Interviewer: The target is a bacterial sigma factor: MSGSASDLQQLYLDHHGWLHGWLRQRMGCSHNAADLAQDTFLRLLSKERDLSPLRDPRAYLSTIAHSLLVNHWRRQAIERAYLQGQSLQ

The starting binder is an antibody Fv: VH: EVQLVESGGGLVQPGGSLRLSCAASGFIVSLYEIHWVRQAPGKGLEWVASIFALGGITSYADSVKGRFTISADTSKNTAYLQMNSLRAEDTAVYYCARDGGKDYSSGTLIIAIAYWGQGTLVTVSS VL: DIQMTQSPSSLSASVGDRVTITCRASQSIGFLLAWYQQKPGKAPKLLIYSADDLQSGVPSRFSGSRSGTDFTLTISSLQPEDFATYYCQQMYSGGGQYTFGQGTKVEIK

Where do they meet?

Designer: The heavy chain, HC, covers a target helix from H66 to I78. The light chain, LC, reaches R43, K47 and the patch around Y60 and I64. Numbering is sequential along each chain, and residues without a chain label are the target's. All structures and binding effects here are predictions, not measurements.

Interviewer: Take HC L to M at position 109, with LC F to E at 31 and L to M at 32. The originals touch S67/L68, L44/K47/I64 and Y60/T63/I64, respectively. Is this mutant an upgrade?

Designer: No, a predicted downgrade, with no reliable pose. A charge may suit that largely hydrophobic patch poorly. The parent, our best design so far, stays.

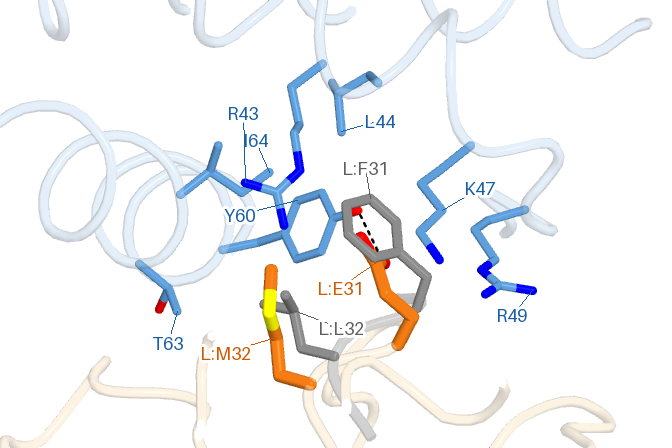
LC F to E at 31 and L to M at 32, old side chains gray and new orange, with target L44, Y60 and I64 in blue. Each close-up shows one of several predicted models, with close polar atoms joined by dashes; the text goes by what most predictions agree on, which may be fewer bonds.

Interviewer: HC I111 touches S67, LC S50 hydrogen-bonds to R43/K47, and LC Y92 to D56/T63. Changing I to S, S to W and Y to F, respectively, would impair recognition. True?

Designer: Not true; predicted recognition stays steady, and the parent remains. HC S111 bonds to S67 and LC W50 rests against R43, perhaps offsetting the two bonds LC F92 lacks.

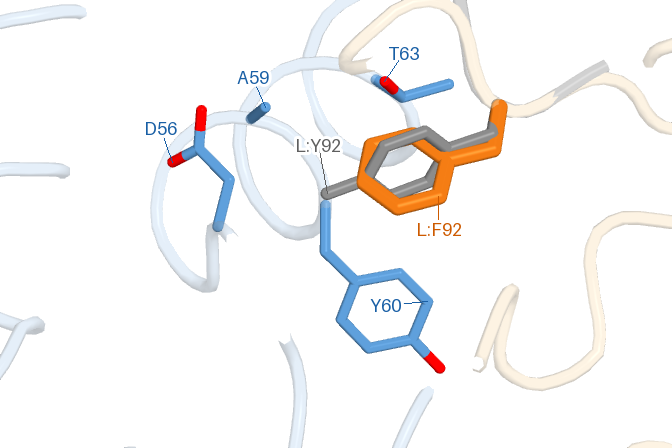
LC Y to F at 92, near D56, Y60 and T63.

Interviewer: Consider HC L to T at 54, against W73, with LC F to L at 31, against L44/K47/I64, and D to N at 53, paired with K47. Does affinity fall?

Designer: Yes, predicted affinity falls sharply, and the pose is uncertain. Removing a salt-bridging charge may contribute, but no replacement is isolated.

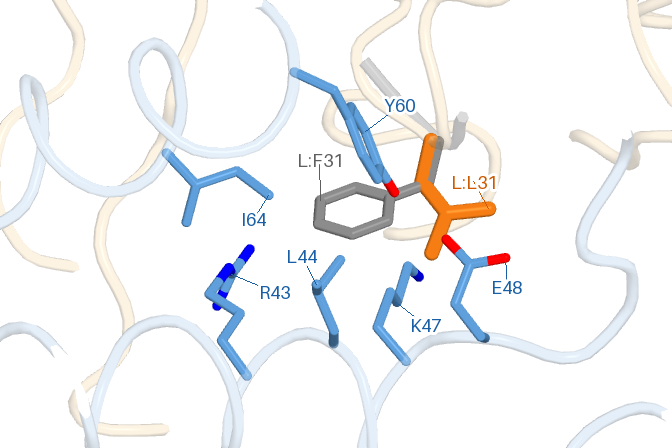
LC F to L at 31, overlaid on the parent's pose near L44, K47 and I64.

Interviewer: HC G55 grazes W73, while LC L32 contacts Y60/T63/I64. Is G to K at 55 with L to G at 32 an upgrade?

Designer: Yes, a predicted upgrade, and the new parent. HC K55 lies against W73, LC G32 only brushes T63, and the pose shifts. Lysine's long chain may suit the ring, or glycine may leave room to settle.

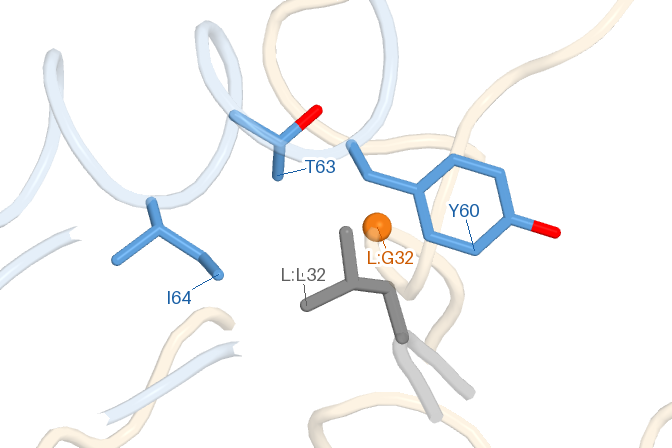
LC L to G at 32, near Y60, T63 and I64.

Interviewer: HC I28 touches L88, and HC E33 hydrogen-bonds to H66. Would I to T at 28 with E to Y at 33 impair recognition?

Designer: No, modelled recognition improves, and both carry forward. HC T28 adds two hydrogen bonds to Q89's backbone, while HC Y33 both bonds to and presses against H66. Either could explain the gain.

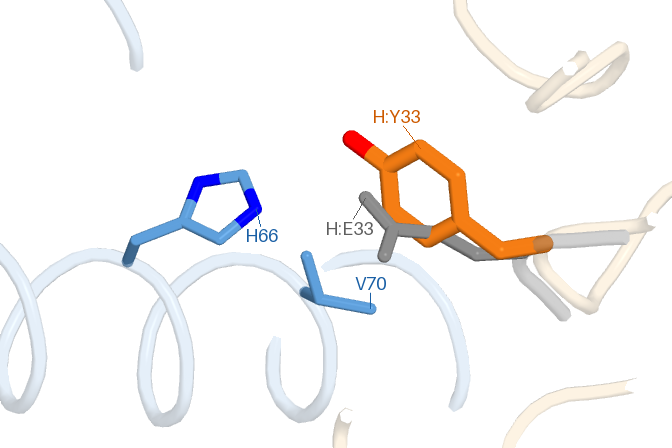
HC E to Y at 33, near H66 and V70.

Interviewer: Does HC Y to R at 33, that H66 partner, reduce affinity alongside LC S to A at 28, which touches D56?

Designer: Yes, predicted affinity drops steeply, with no dependable pose. Flexible, charged arginine may be a poor substitute for the ring, though alanine could contribute.

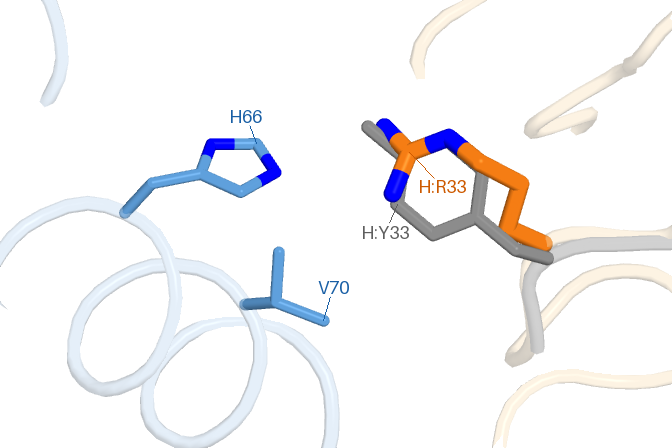
HC Y to R at 33, overlaid on the parent's pose near H66 and V70.

Interviewer: In HC, take G to N at 26, grazing Q89; Y to M at 33, bonded to H66; and L to W at 54, against W73/A77. An upgrade?

Designer: No, a computed downgrade. HC N26 still grazes Q89 and HC W54 reaches R80, but HC M33 loses H66, plausibly outweighing that gain.

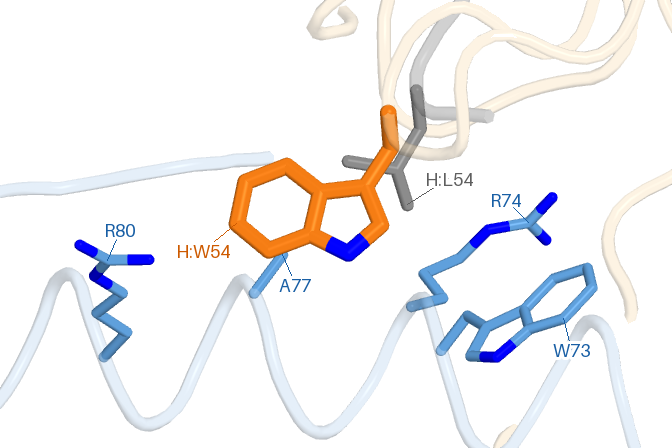
HC L to W at 54, near W73, A77 and R80.

Interviewer: HC L to V at 54, against W73/A77, with G to Q at 101, brushing R74, would impair recognition. True?

Designer: Not true; predicted recognition holds, and the parent stays. HC V54 makes less contact and HC Y33 loses its H66 bond, but HC Q101 bonds to S67, possibly compensating.

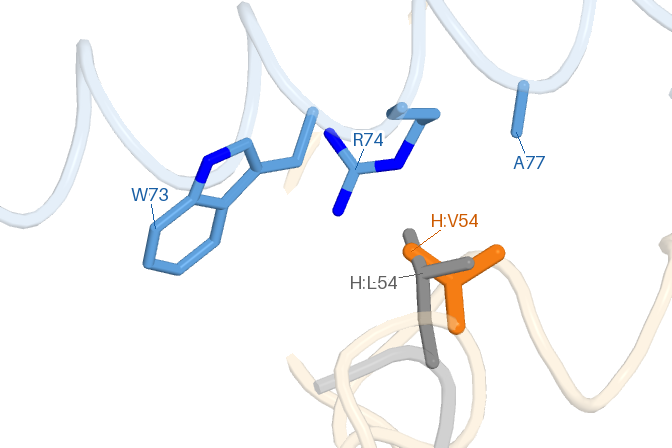
HC L to V at 54, near W73 and A77.

Interviewer: HC T108 skims R43, and LC F31 contacts L44, K47, Y60, T63 and I64. Does T to E at 108 with F to L at 31 reduce affinity?

Designer: No, expected affinity is about level, so neither is kept. HC E108 forms a salt bridge with R43. LC L31 loses L44 but seems hydrophobic enough to cover the rest.

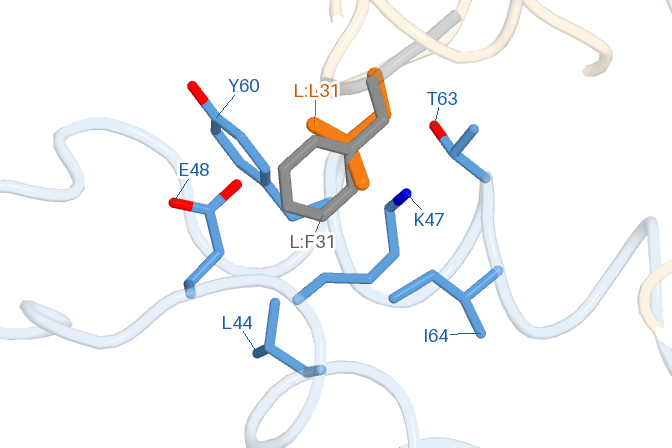
LC F to L at 31, near K47, Y60 and I64.

Interviewer: Is HC F to I at 52, against V70/W73, with LC Y to H at 92, against A59/T63, an upgrade?

Designer: More of a predicted sidegrade, leaving the parent in place. HC I52 only skims V70/R74, and LC H92 retains A59. New contacts elsewhere with W73 and R43 may compensate.

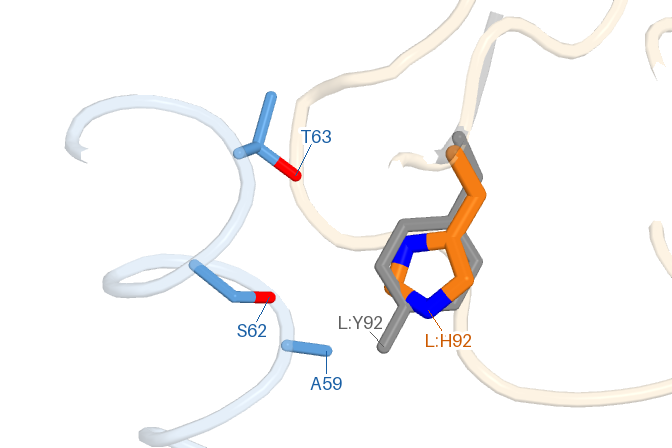
LC Y to H at 92, near A59 and T63.

Interviewer: HC L54 touches W73/A77, and HC K55 touches W73. Would L to F at 54 with K to G at 55 impair recognition?

Designer: Yes, severely, in the prediction. HC F54 keeps both contacts, but HC G55 hardly reaches W73, and HC T28 loses its Q89 bonds. Removing lysine is the likelier cause.

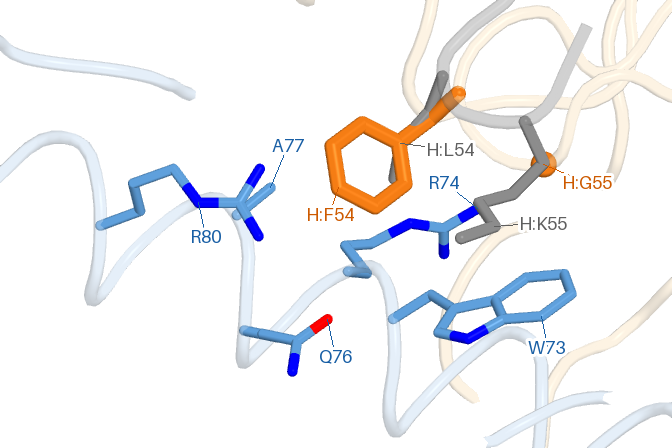
HC L to F at 54 and K to G at 55, near W73 and A77.

Interviewer: Take HC Y to W at 32, against R74; HC K to Y at 102, without a stable partner; and LC S to N at 93, against H66. Does affinity fall?

Designer: No, predicted affinity rises, and this becomes the parent. In a shifted pose, HC W32 keeps R74 and bonds to Q89's backbone, HC Y102 meets N71, and LC N93 brushes T63. The new rings may help, but credit cannot be divided.

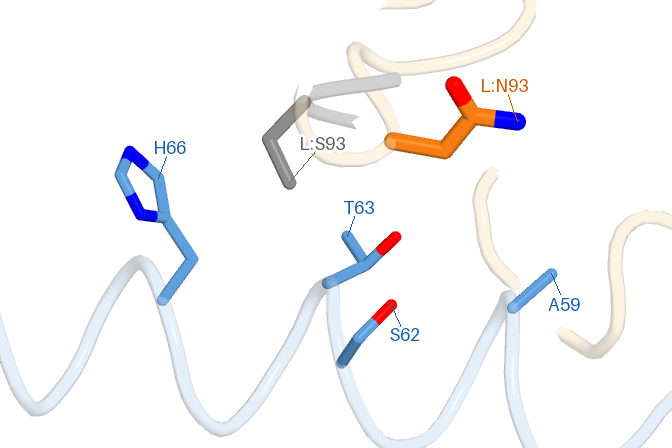
LC S to N at 93, near T63 and H66.

Interviewer: Is reverting that R74/Q89 partner, HC W to Y at 32, an upgrade alongside LC G to L at 30, which skims L54/Y60?

Designer: No, a modelled downgrade. LC L30 settles against both residues, but HC Y32 lacks the Q89 bond, suggesting that bond matters.

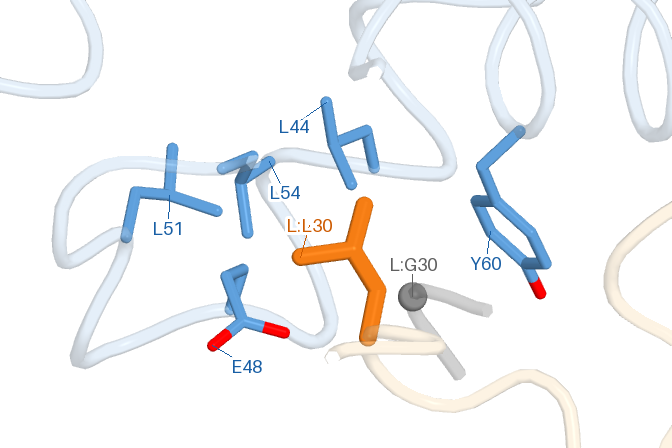
LC G to L at 30, near L54 and Y60.

Interviewer: HC F to T at 52, against V70/W73, with LC N to Y at 93, brushing T63, would impair recognition. True?

Designer: True, predicted recognition suffers. LC Y93 gains H66, but HC T52 has no lasting contact. Threonine may be too small and polar there.

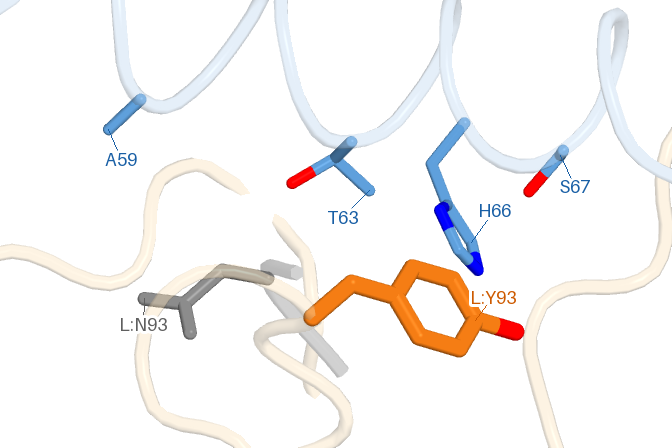
LC N to Y at 93, near T63 and H66.

Interviewer: Does HC L to Y at 54, against W73/A77, with T to A at 108, skimming R43, reduce affinity?

Designer: No, computed affinity holds, and the parent stays. HC Y54 keeps its packing and bonds to R80, while HC A108 loses touch. Both positions appear fairly tolerant.

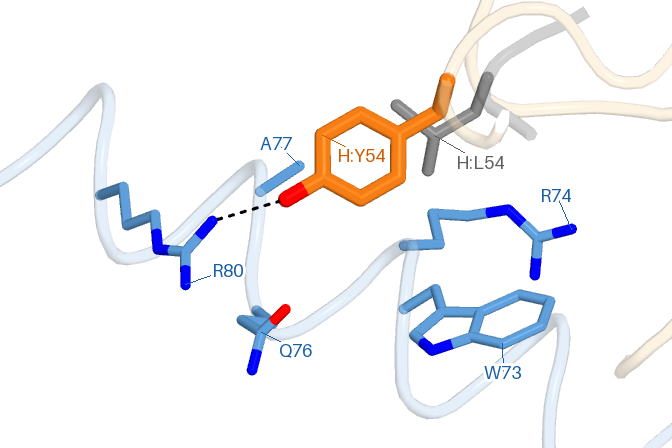
HC L to Y at 54, near W73, A77 and R80.

Interviewer: HC L31 contacts R74/I78/L88, and HC L109 contacts R43/S67/L68. Is L to K at 31 with L to F at 109 an upgrade?

Designer: No, a large predicted downgrade. HC F109 adds N71, but HC K31 loses L88, and the Q89 bonds from HC T28 and HC W32 vanish. A positive charge beside R74 may unsettle this corner.

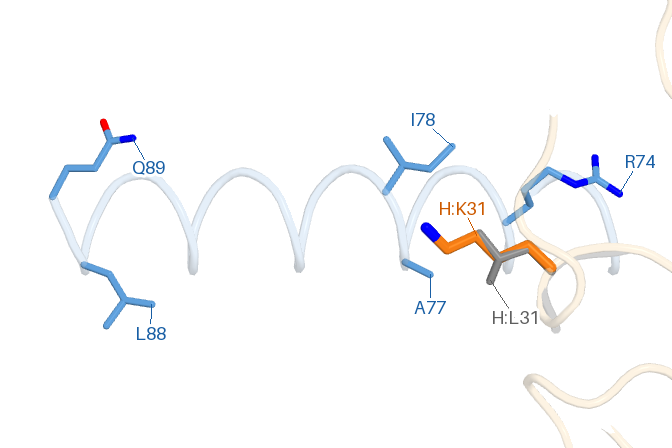
HC L to K at 31, near R74, I78 and L88.

Interviewer: In HC, take L to M at 31, in that same corner; I to W at 57, grazing H66/W73; and Y to W at 102, against N71. Is recognition impaired?

Designer: Yes, as modelled. HC M31 adds packing but loses a backbone bond to R74, HC W57 meets H66/L69, and HC W102 adds R43. HC L109 and HC I111 lose contacts, so the bulk may displace neighbours.

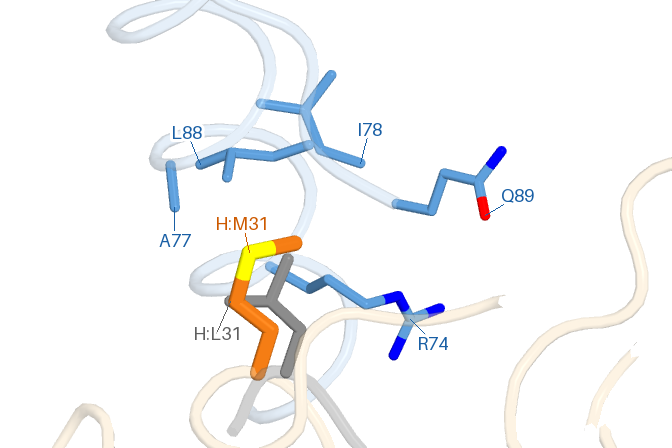
HC L to M at 31, near R74, I78 and Q89.

Interviewer: Does HC F to L at 52, against V70/W73, with LC S to A at 50, bonded to K47, reduce affinity?

Designer: No, predicted affinity is much the same, and neither is kept. Those contacts persist, probably because leucine is also hydrophobic and the K47 bond uses the binder's backbone.

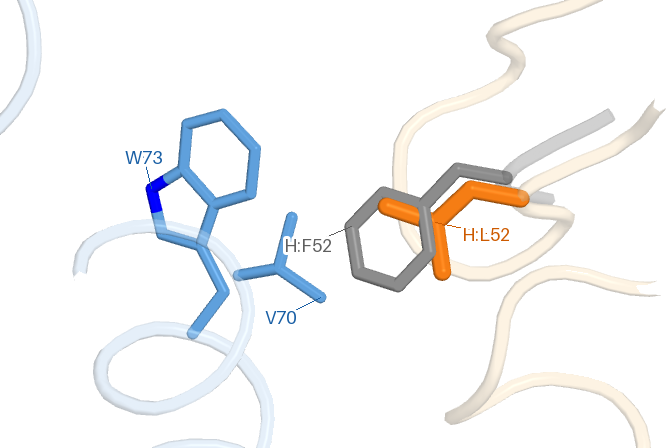
HC F to L at 52, near V70 and W73.

Interviewer: Which design comes out best?

Designer: The one carrying HC T28, W32, Y33, K55 and Y102 with LC G32 and N93, predicted to be far better than the start: VH: EVQLVESGGGLVQPGGSLRLSCAASGFTVSLWYIHWVRQAPGKGLEWVASIFALKGITSYADSVKGRFTISADTSKNTAYLQMNSLRAEDTAVYYCARDGGYDYSSGTLIIAIAYWGQGTLVTVSS VL: DIQMTQSPSSLSASVGDRVTITCRASQSIGFGLAWYQQKPGKAPKLLIYSADDLQSGVPSRFSGSRSGTDFTLTISSLQPEDFATYYCQQMYNGGGQYTFGQGTKVEIK

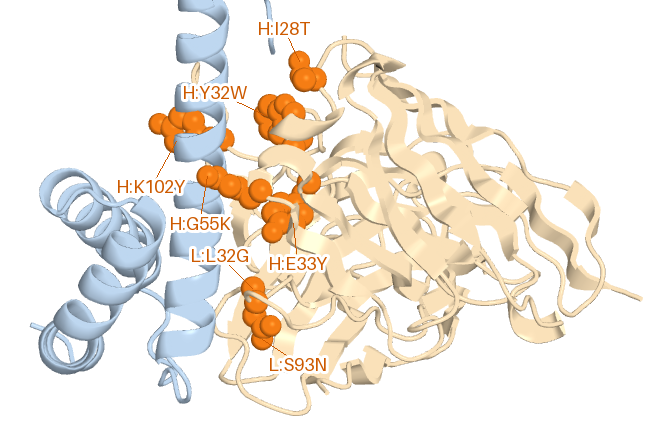
The final complex, target pale blue and binder pale orange, with changed side chains as orange spheres.

Interviewer: What does this target want?

Designer: The predictions favor hydrogen bonds to Q89's backbone from HC T28 and HC W32, leucine at HC 31, and tyrosines at HC 33 and 102 against H66 and N71. Around W73, they favor a sizeable hydrophobic residue at HC 52 and lysine at HC 55. The best design also retains hydrophobic HC L109, HC I111 and LC F31, with acidic LC D52 and LC D53 facing K47.

They disfavor positive charge at HC 31 or 33, negative charge at LC 31, threonine at HC 52, and extra bulk that costs existing contacts. Every mutant combines replacements, so each preference remains an inference.